Minibinder mutations against a Macrococcus DUF6933 domain-containing protein

Target, the DUF6933 domain-containing protein from Macrococcus: MIINPTVKAMPLFSAIPKVKDIEASKAYCNENPIYSWHANYYTVNRKKILFLVNDLTLLTIVIQDVNAESKKYLDHLIRDSIFKILMSCGIAPDKIERYMDNANEILIGKGHKRNITSIVTQNIMMAETFEYHDLLWAELMDFCNNMIFSTTNYVKPIDKTIEVFEEL

Starting binder: SRLFRIFMRINKALMRRFYPDGGPLPPSTVNSPEFQAAFAENQAAYEAFLAELERRRRRRRRR

Backbone model:
Amino acid sequence: MIINPTVKAMPLFSAIPKVKDIEASKAYCNENPIYSWHANYYTVNRKKILFLVNDLTLLTIVIQDVNAESKKYLDHLIRDSIFKILMSCGIAPDKIERYMDNANEILIGKGHKRNITSIVTQNIMMAETFEYHDLLWAELMDFCNNMIFSTTNYVKPIDKTIEVFEEL
Amino acid sequence: SRLFRIFMRINKALMRRFYPDGGPLPPSTVNSPEFQAAFAENQAAYEAFLAELERRRRRRRRR
Repeated sequence: MIINPTVKAMPLFSAIPKVKDIEASKAYCNENPIYSWHANYYTVNRKKILFLVNDLTLLTIVIQDVNAESKKYLDHLIRDSIFKILMSCGIAPDKIERYMDNANEILIGKGHKRNITSIVTQNIMMAETFEYHDLLWAELMDFCNNMIFSTTNYVKPIDKTIEVFEEL
Repeated sequence: SRLFRIFMRINKALMRRFYPDGGPLPPSTVNSPEFQAAFAENQAAYEAFLAELERRRRRRRRR
């Protein structure tokens, strides 16, 4: 599984191995977009909130309070967050396990898809608005994952995720 | 903000009208003039809201 941070977000991933060949990583992500995520972060109340968006489904994951201590096990937090969001979508545990087995190693690539990076930025901007209205992070994730996009033929990220995982 | 509330109202109306049970739409609905007009309105409201936020973020960075 490849995580592709922005330049700004890269320091959060210091404990996770980088890909050896950036061009090979981009080719892999283009051929296997379900195993590729783009990432950036937002700072609120001195806490860094990490956003991940799946390249195929546009599914959004939010990881709260990525700090000097939690950075040491960020790969475990990412796996746990992916497992939890897939369970909440109602995806069968055997399908989730197949996904996680095929994504057993997390490597850090580089942000390379403008459309996905733009969605990450838009989700962060939405987070600023949700904070202003005192709404919960779970409500933000739910809102992001129920938006519709022409690029997914007007299918919500949550429904695209269910569709893709049925074929795993 | 006012633009956020406008967007949320339009988005909720679109979801109620075309996604009452959730899930994917049939191609005949997606290609209909009614759905495309509703989606365009939703996108215009969303983009107006995001443009306002981007203006505020630029002003904060330039202080």

All structures and binding outcomes described here came from a predictive model, not from measurement.

1. R57W, in the binder's third helix, was predicted to diminish binding. Arginine had rested against target M125 and formed a salt bridge with target E128. Tryptophan kept touching M125, reached I124 and hydrogen-bonded to E128, but the extra nonpolar contact apparently did not repay the lost charge pairing. The starting binder remained the working design.

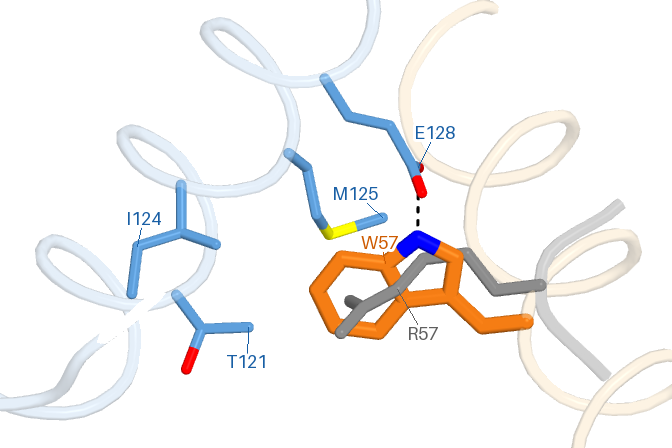
R57W beside target I124, M125 and E128, with the old side chain in gray, the new one in orange and target residues in blue. Only one of the repeated predictions is pictured each time, with dashes for its possible hydrogen bonds; the description keeps to bonds found in a majority of the models.

2. M15W/F49S was predicted to diminish binding sharply. M15, in the first helix, had leaned on target I148, while F49, in the third, had covered target M126 and T129. The candidate could not be placed on the target with confidence. Crowding by tryptophan or the loss of a ring to serine could each have been responsible, and neither mutation was kept.

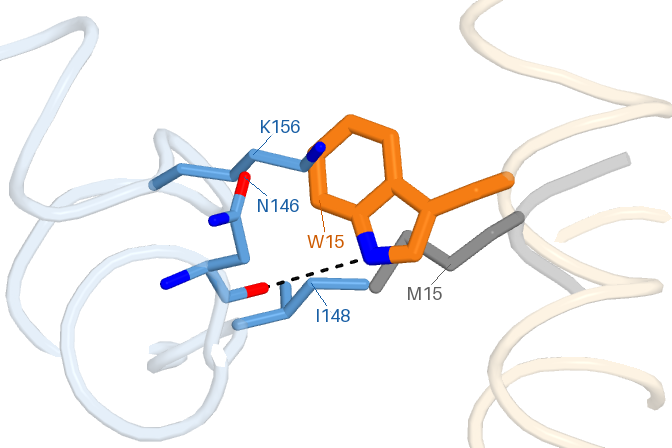
M15W with target N146, I148 and K156.

3. For M15Q, the prediction was a boost in binding. Glutamine preserved methionine's contact with target I148 and added hydrogen bonds to K156 and the backbone of N146. Binder F7 also reached target M147. Glutamine is similar to methionine in length, and its amide tip probably suited the polar groups bordering I148. This candidate became the working design.

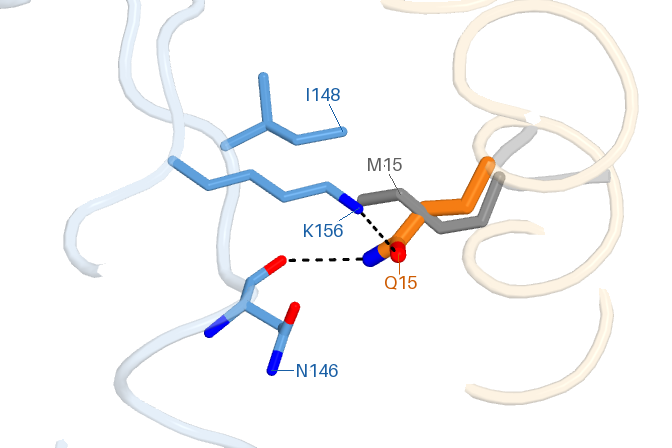
M15Q with target N146, I148 and K156.

4. Y19N/E54D greatly diminished predicted binding and was discarded. Y19, in the loop after the first helix, had lain against target I148 and K156 and hydrogen-bonded to the backbone of Y154. Asparagine only grazed K156, and binder F7 and L14 lost contacts too. Position 54 only skimmed target M125 with either acid, so the missing tyrosine was the likelier cause.

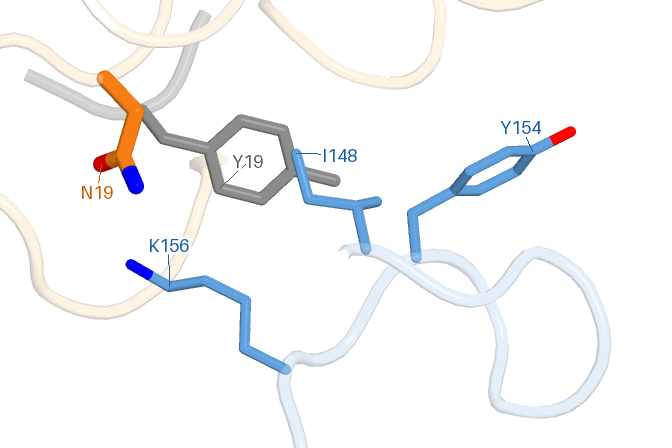
Y19N with target I148, Y154 and K156.

5. Y19E was predicted to diminish binding by a wide margin. Glutamate formed a salt bridge with target K156 but gave up tyrosine's contact with I148 and its bond to the Y154 backbone. Binder L14 and Q15 also came away from I148. A charge pair seemed a poor substitute for a ring that supported this whole patch, and Y19 stayed.

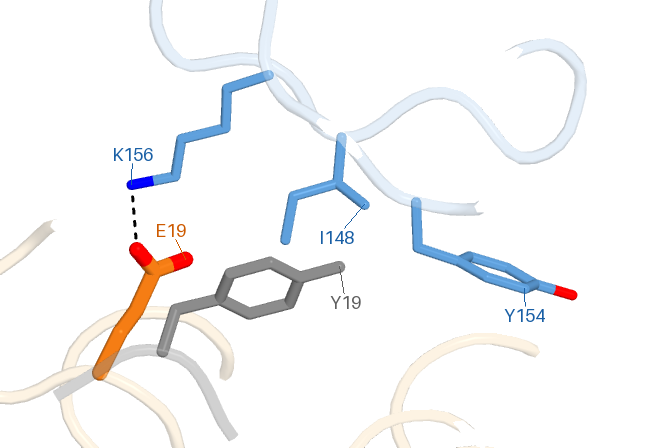
Y19E with target I148, Y154 and K156.

6. With V30T/N42F, predicted binding received a boost. In the second helix, threonine touched target Y154 as valine had. In the third, N42 had made no lasting contact, whereas phenylalanine settled against target M147 and I148. Binder F4 gained target L135, although F7 and L14 lost contacts. Covering the nonpolar patch was the more plausible source of the gain, but the mutations were not separated. Both entered the working design.

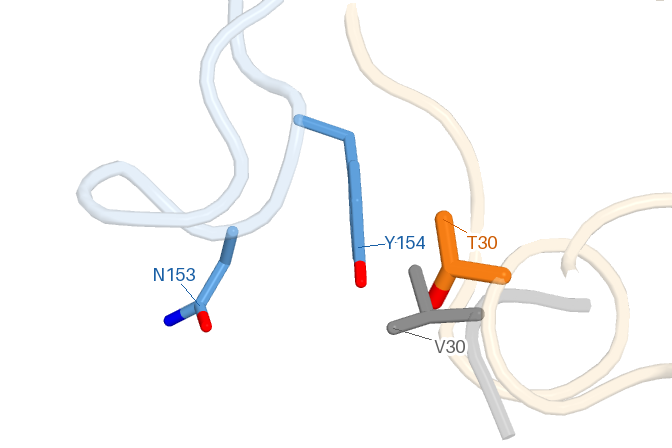
V30T with target N153 and Y154.

7. A large drop in binding was predicted for F35L/Y46W, both in the third helix. Leucine still touched target Y154. Tryptophan retained tyrosine's hydrogen bond to target Q122 and its contact with M147, while its packing shifted from Q122 to M126. These small differences did not readily explain the result, though binder S1 and F4 both lost target H133, suggesting a shifted fit. The pair was dropped.

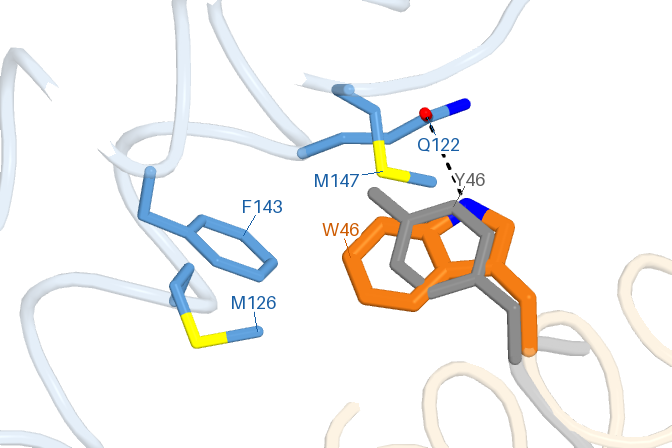
Y46W with target Q122, M126, F143 and M147.

8. F4R/F42L was predicted to diminish binding and was not adopted. F4, in the first helix, had nestled among target M126, T129, F130, H133 and L135. Arginine hydrogen-bonded to T129 but lost H133 and L135, and the bond from binder S1 to H133 disappeared. Leucine at 42 failed to hold target M147 and I148. Either lost ring could have accounted for the decline.

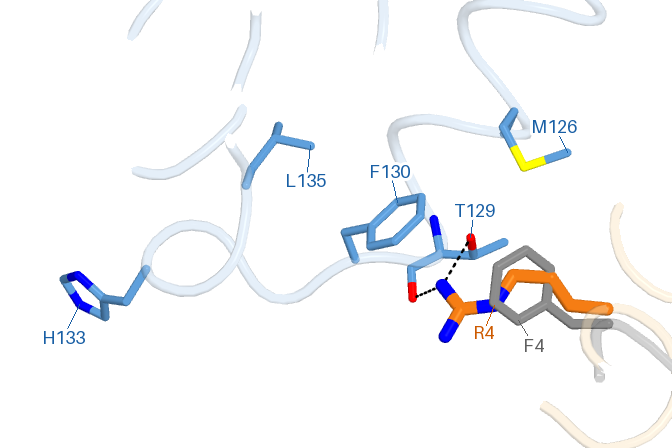
F4R with target M126, T129, F130, H133 and L135.

9. G23A/F39N diminished predicted binding severely, and no reliable bound arrangement emerged. The backbone of loop residue G23 had hydrogen-bonded to target D159, and F39, in the third helix, had spanned target I148, S150 and Y154. Alanine may have restricted the loop, or asparagine may have left that surface uncovered. Neither mutation was carried forward.

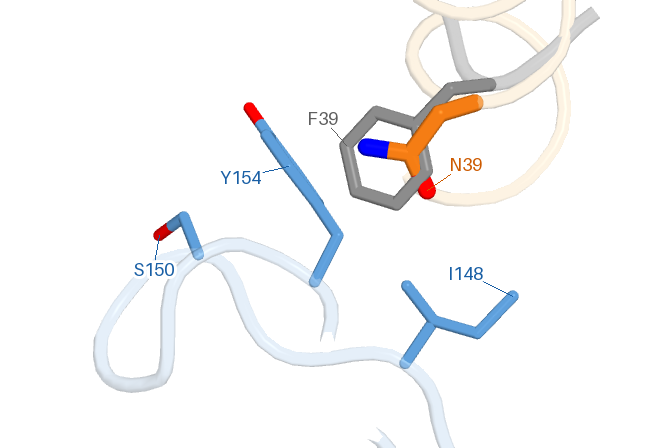
F39N with target I148, S150 and Y154.

10. Q36E/L50M left predicted binding essentially unchanged. Glutamate lost the hydrogen bond that Q36 had made to target Y154, and methionine kept leucine's contact with target Q122 but not with M125. These third-helix contacts appeared to contribute little, and the working design stayed as it was.

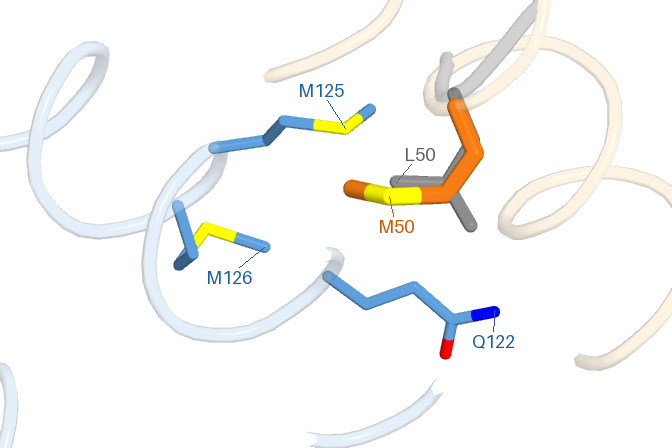
L50M with target Q122, M125 and M126.

11. Binding was predicted to diminish steeply with F35M/L53A. F35 had rested on target Y154 and L53 on target M125, but the candidate yielded no trustworthy complex. Removing a ring and shortening a side chain may have loosened both ends of the third helix, although their shares could not be told apart. Both were set aside.

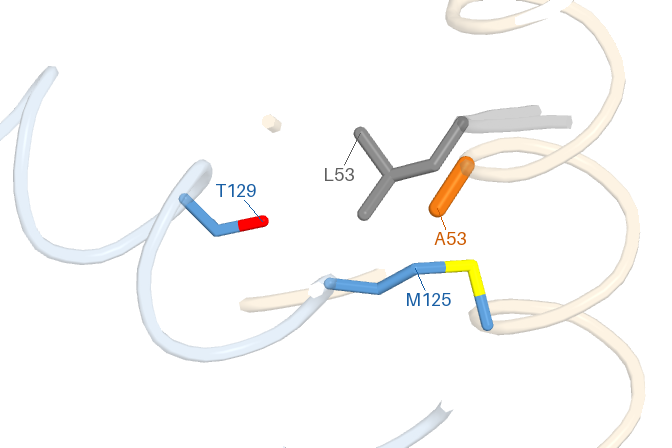
L53A with target M125 and T129.

12. Y46Q/F49N was predicted to diminish binding. Y46 had hydrogen-bonded to target Q122 and lain against Q122 and M147, while F49 had covered target M126 and T129. The two amides made only glancing contacts, probably because they lacked the broad faces needed to cover this methionine-rich surface. The working design kept both rings.

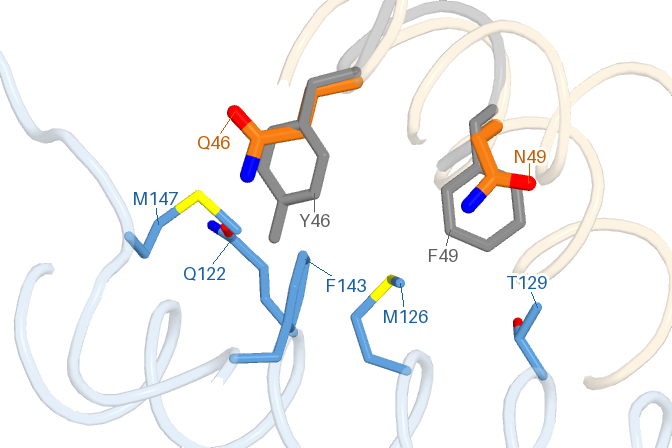
Y46Q/F49N with target Q122, M126, T129 and M147.

13. F4H diminished binding in the prediction and was rejected. Histidine touched only target F130, losing phenylalanine's contacts with M126, T129, H133 and L135, and binder S1 again let go of H133. This lone mutation suggested that the pocket needed a large, nonpolar ring, which the smaller and more polar imidazole could not replace.

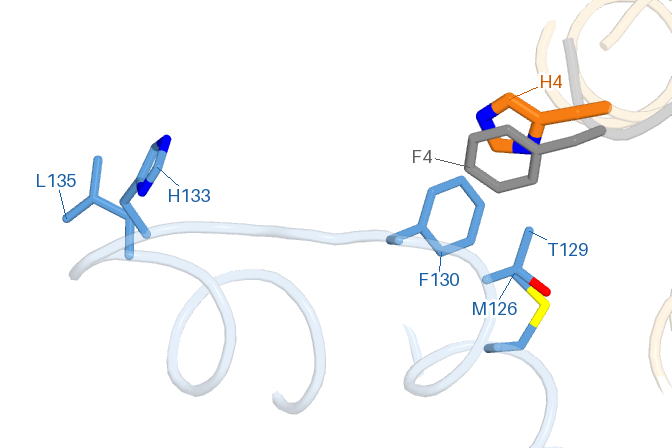
F4H with target M126, T129, F130, H133 and L135.

14. S1K, at the binder's N-terminus, was predicted to diminish binding. The backbone of serine had hydrogen-bonded to target H133, whereas lysine merely brushed that residue. Since the bond came from the main chain, the longer, charged side chain may have acted indirectly by repositioning the terminus. S1 was retained.

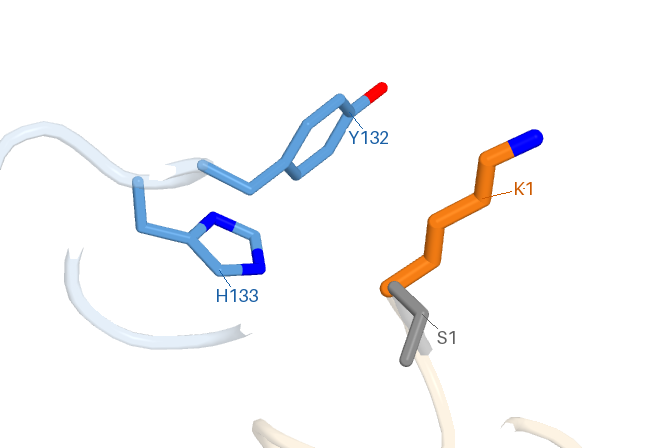
S1K with target Y132 and H133.

15. L53K made no appreciable difference to predicted binding. Lysine maintained the contact with target M125, presumably through its aliphatic stem, and added a salt bridge to E128. Elsewhere, binder F7 and E54 gained contacts while F4 lost target L135. The position tolerated a long, charged residue without net benefit, so leucine remained.

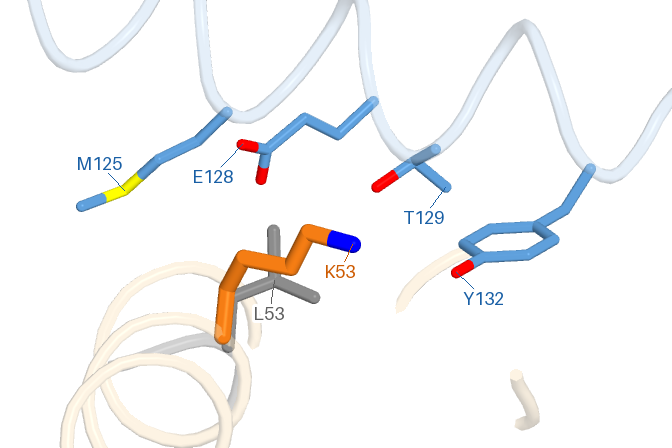
L53K with target M125, E128 and T129.

16. Predicted binding held about level with Q36R/E54Y, which was not taken up. Arginine lost glutamine's hydrogen bond to target Y154, again suggesting that the bond was dispensable. Tyrosine sat more firmly against target M125 than glutamate had, but binder L50 lost that same residue, so one contact may simply have replaced another.

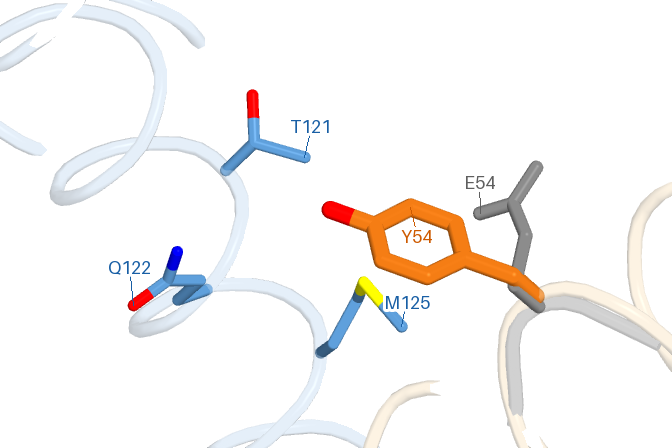
E54Y with target T121, Q122 and M125.

17. P24I/F49H was predicted to boost binding. In the loop, proline had touched target D159, whereas isoleucine reached V155 and E163. Histidine preserved phenylalanine's contacts with target M126 and T129 and added a hydrogen bond to T129, while binder Y46 gained M126. Unlike serine or asparagine at 49, histidine offered polarity while keeping a flat ring. Either mutation could have supplied the gain, and both joined the working design.

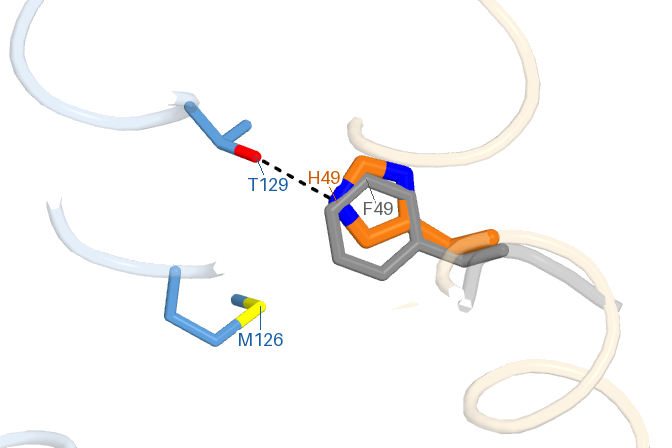
F49H with target M126 and T129.

18. R5K/F42I was predicted to diminish binding substantially and was discarded. R5, in the first helix, had only grazed target H133, and lysine made no persistent contact. Isoleucine at 42 lost target M147 and I148, as leucine had, and the hydrogen bonds from binder S1 to H133 and Y46 to Q122 also went. The shorter reach at 42 was the likelier cause, though it was not isolated.

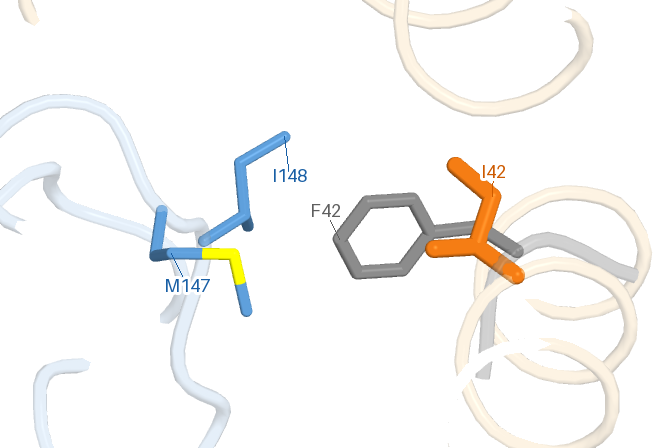
F42I with target M147 and I148.

19. F4D/F7Y brought a large fall in predicted binding and was not kept. Aspartate touched only target T129, abandoning the rest of the F4 pocket, while tyrosine at 7 preserved phenylalanine's contacts with target M126 and F143. Binder S1 lost H133 and F42 lost I148. A short, charged residue in a largely nonpolar pocket probably did most of the harm, consistent with the other replacements of F4.

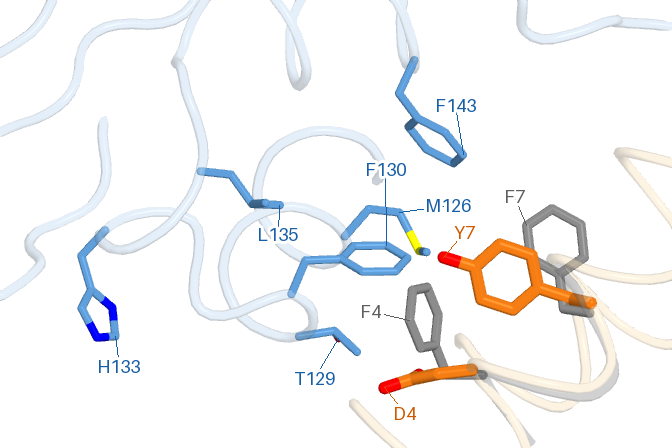
F4D/F7Y with target M126, T129, F130 and F143.

The best design overall was candidate 17, carrying M15Q/P24I/V30T/N42F/F49H. It was predicted to bind far better than the starting binder, with a confidently modelled interface.

Final binder: SRLFRIFMRINKALQRRFYPDGGILPPSTTNSPEFQAAFAEFQAAYEAHLAELERRRRRRRRR

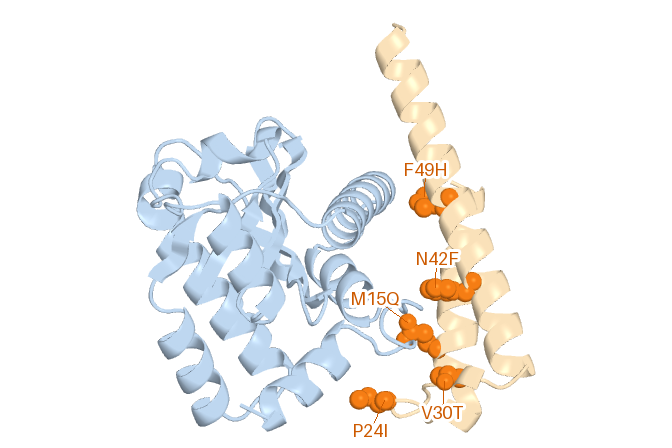
The final complex, with the target in pale blue, the binder in pale orange and side chains that differ from the start as orange spheres.

Against this target, the predictions favored aromatic rings over the nonpolar patches, with hydrogen bonds at their edges. The clearest cases were binder F4, in the pocket formed by target M126, T129, F130, H133 and L135, and binder Y19, against target I148, K156 and the Y154 backbone. Glutamine at 15 suited the polar rim beside I148, while S1 near H133 and R57 near E128 each outperformed the one replacement tried.

Evidence from paired mutations also favored F42 over target M147 and I148, F35 and F39 around Y154, Y46 by Q122, a ring such as histidine at 49 by T129, and isoleucine at 24 by V155. Binder positions 36, 50 and 54 appeared tolerant, and 53 accepted lysine. The predictions argued against replacing interface rings with smaller or charged side chains, even for a new salt bridge, and no tryptophan substitution tried was favored. Polar groups looked most useful when they added a hydrogen bond while preserving the existing packing.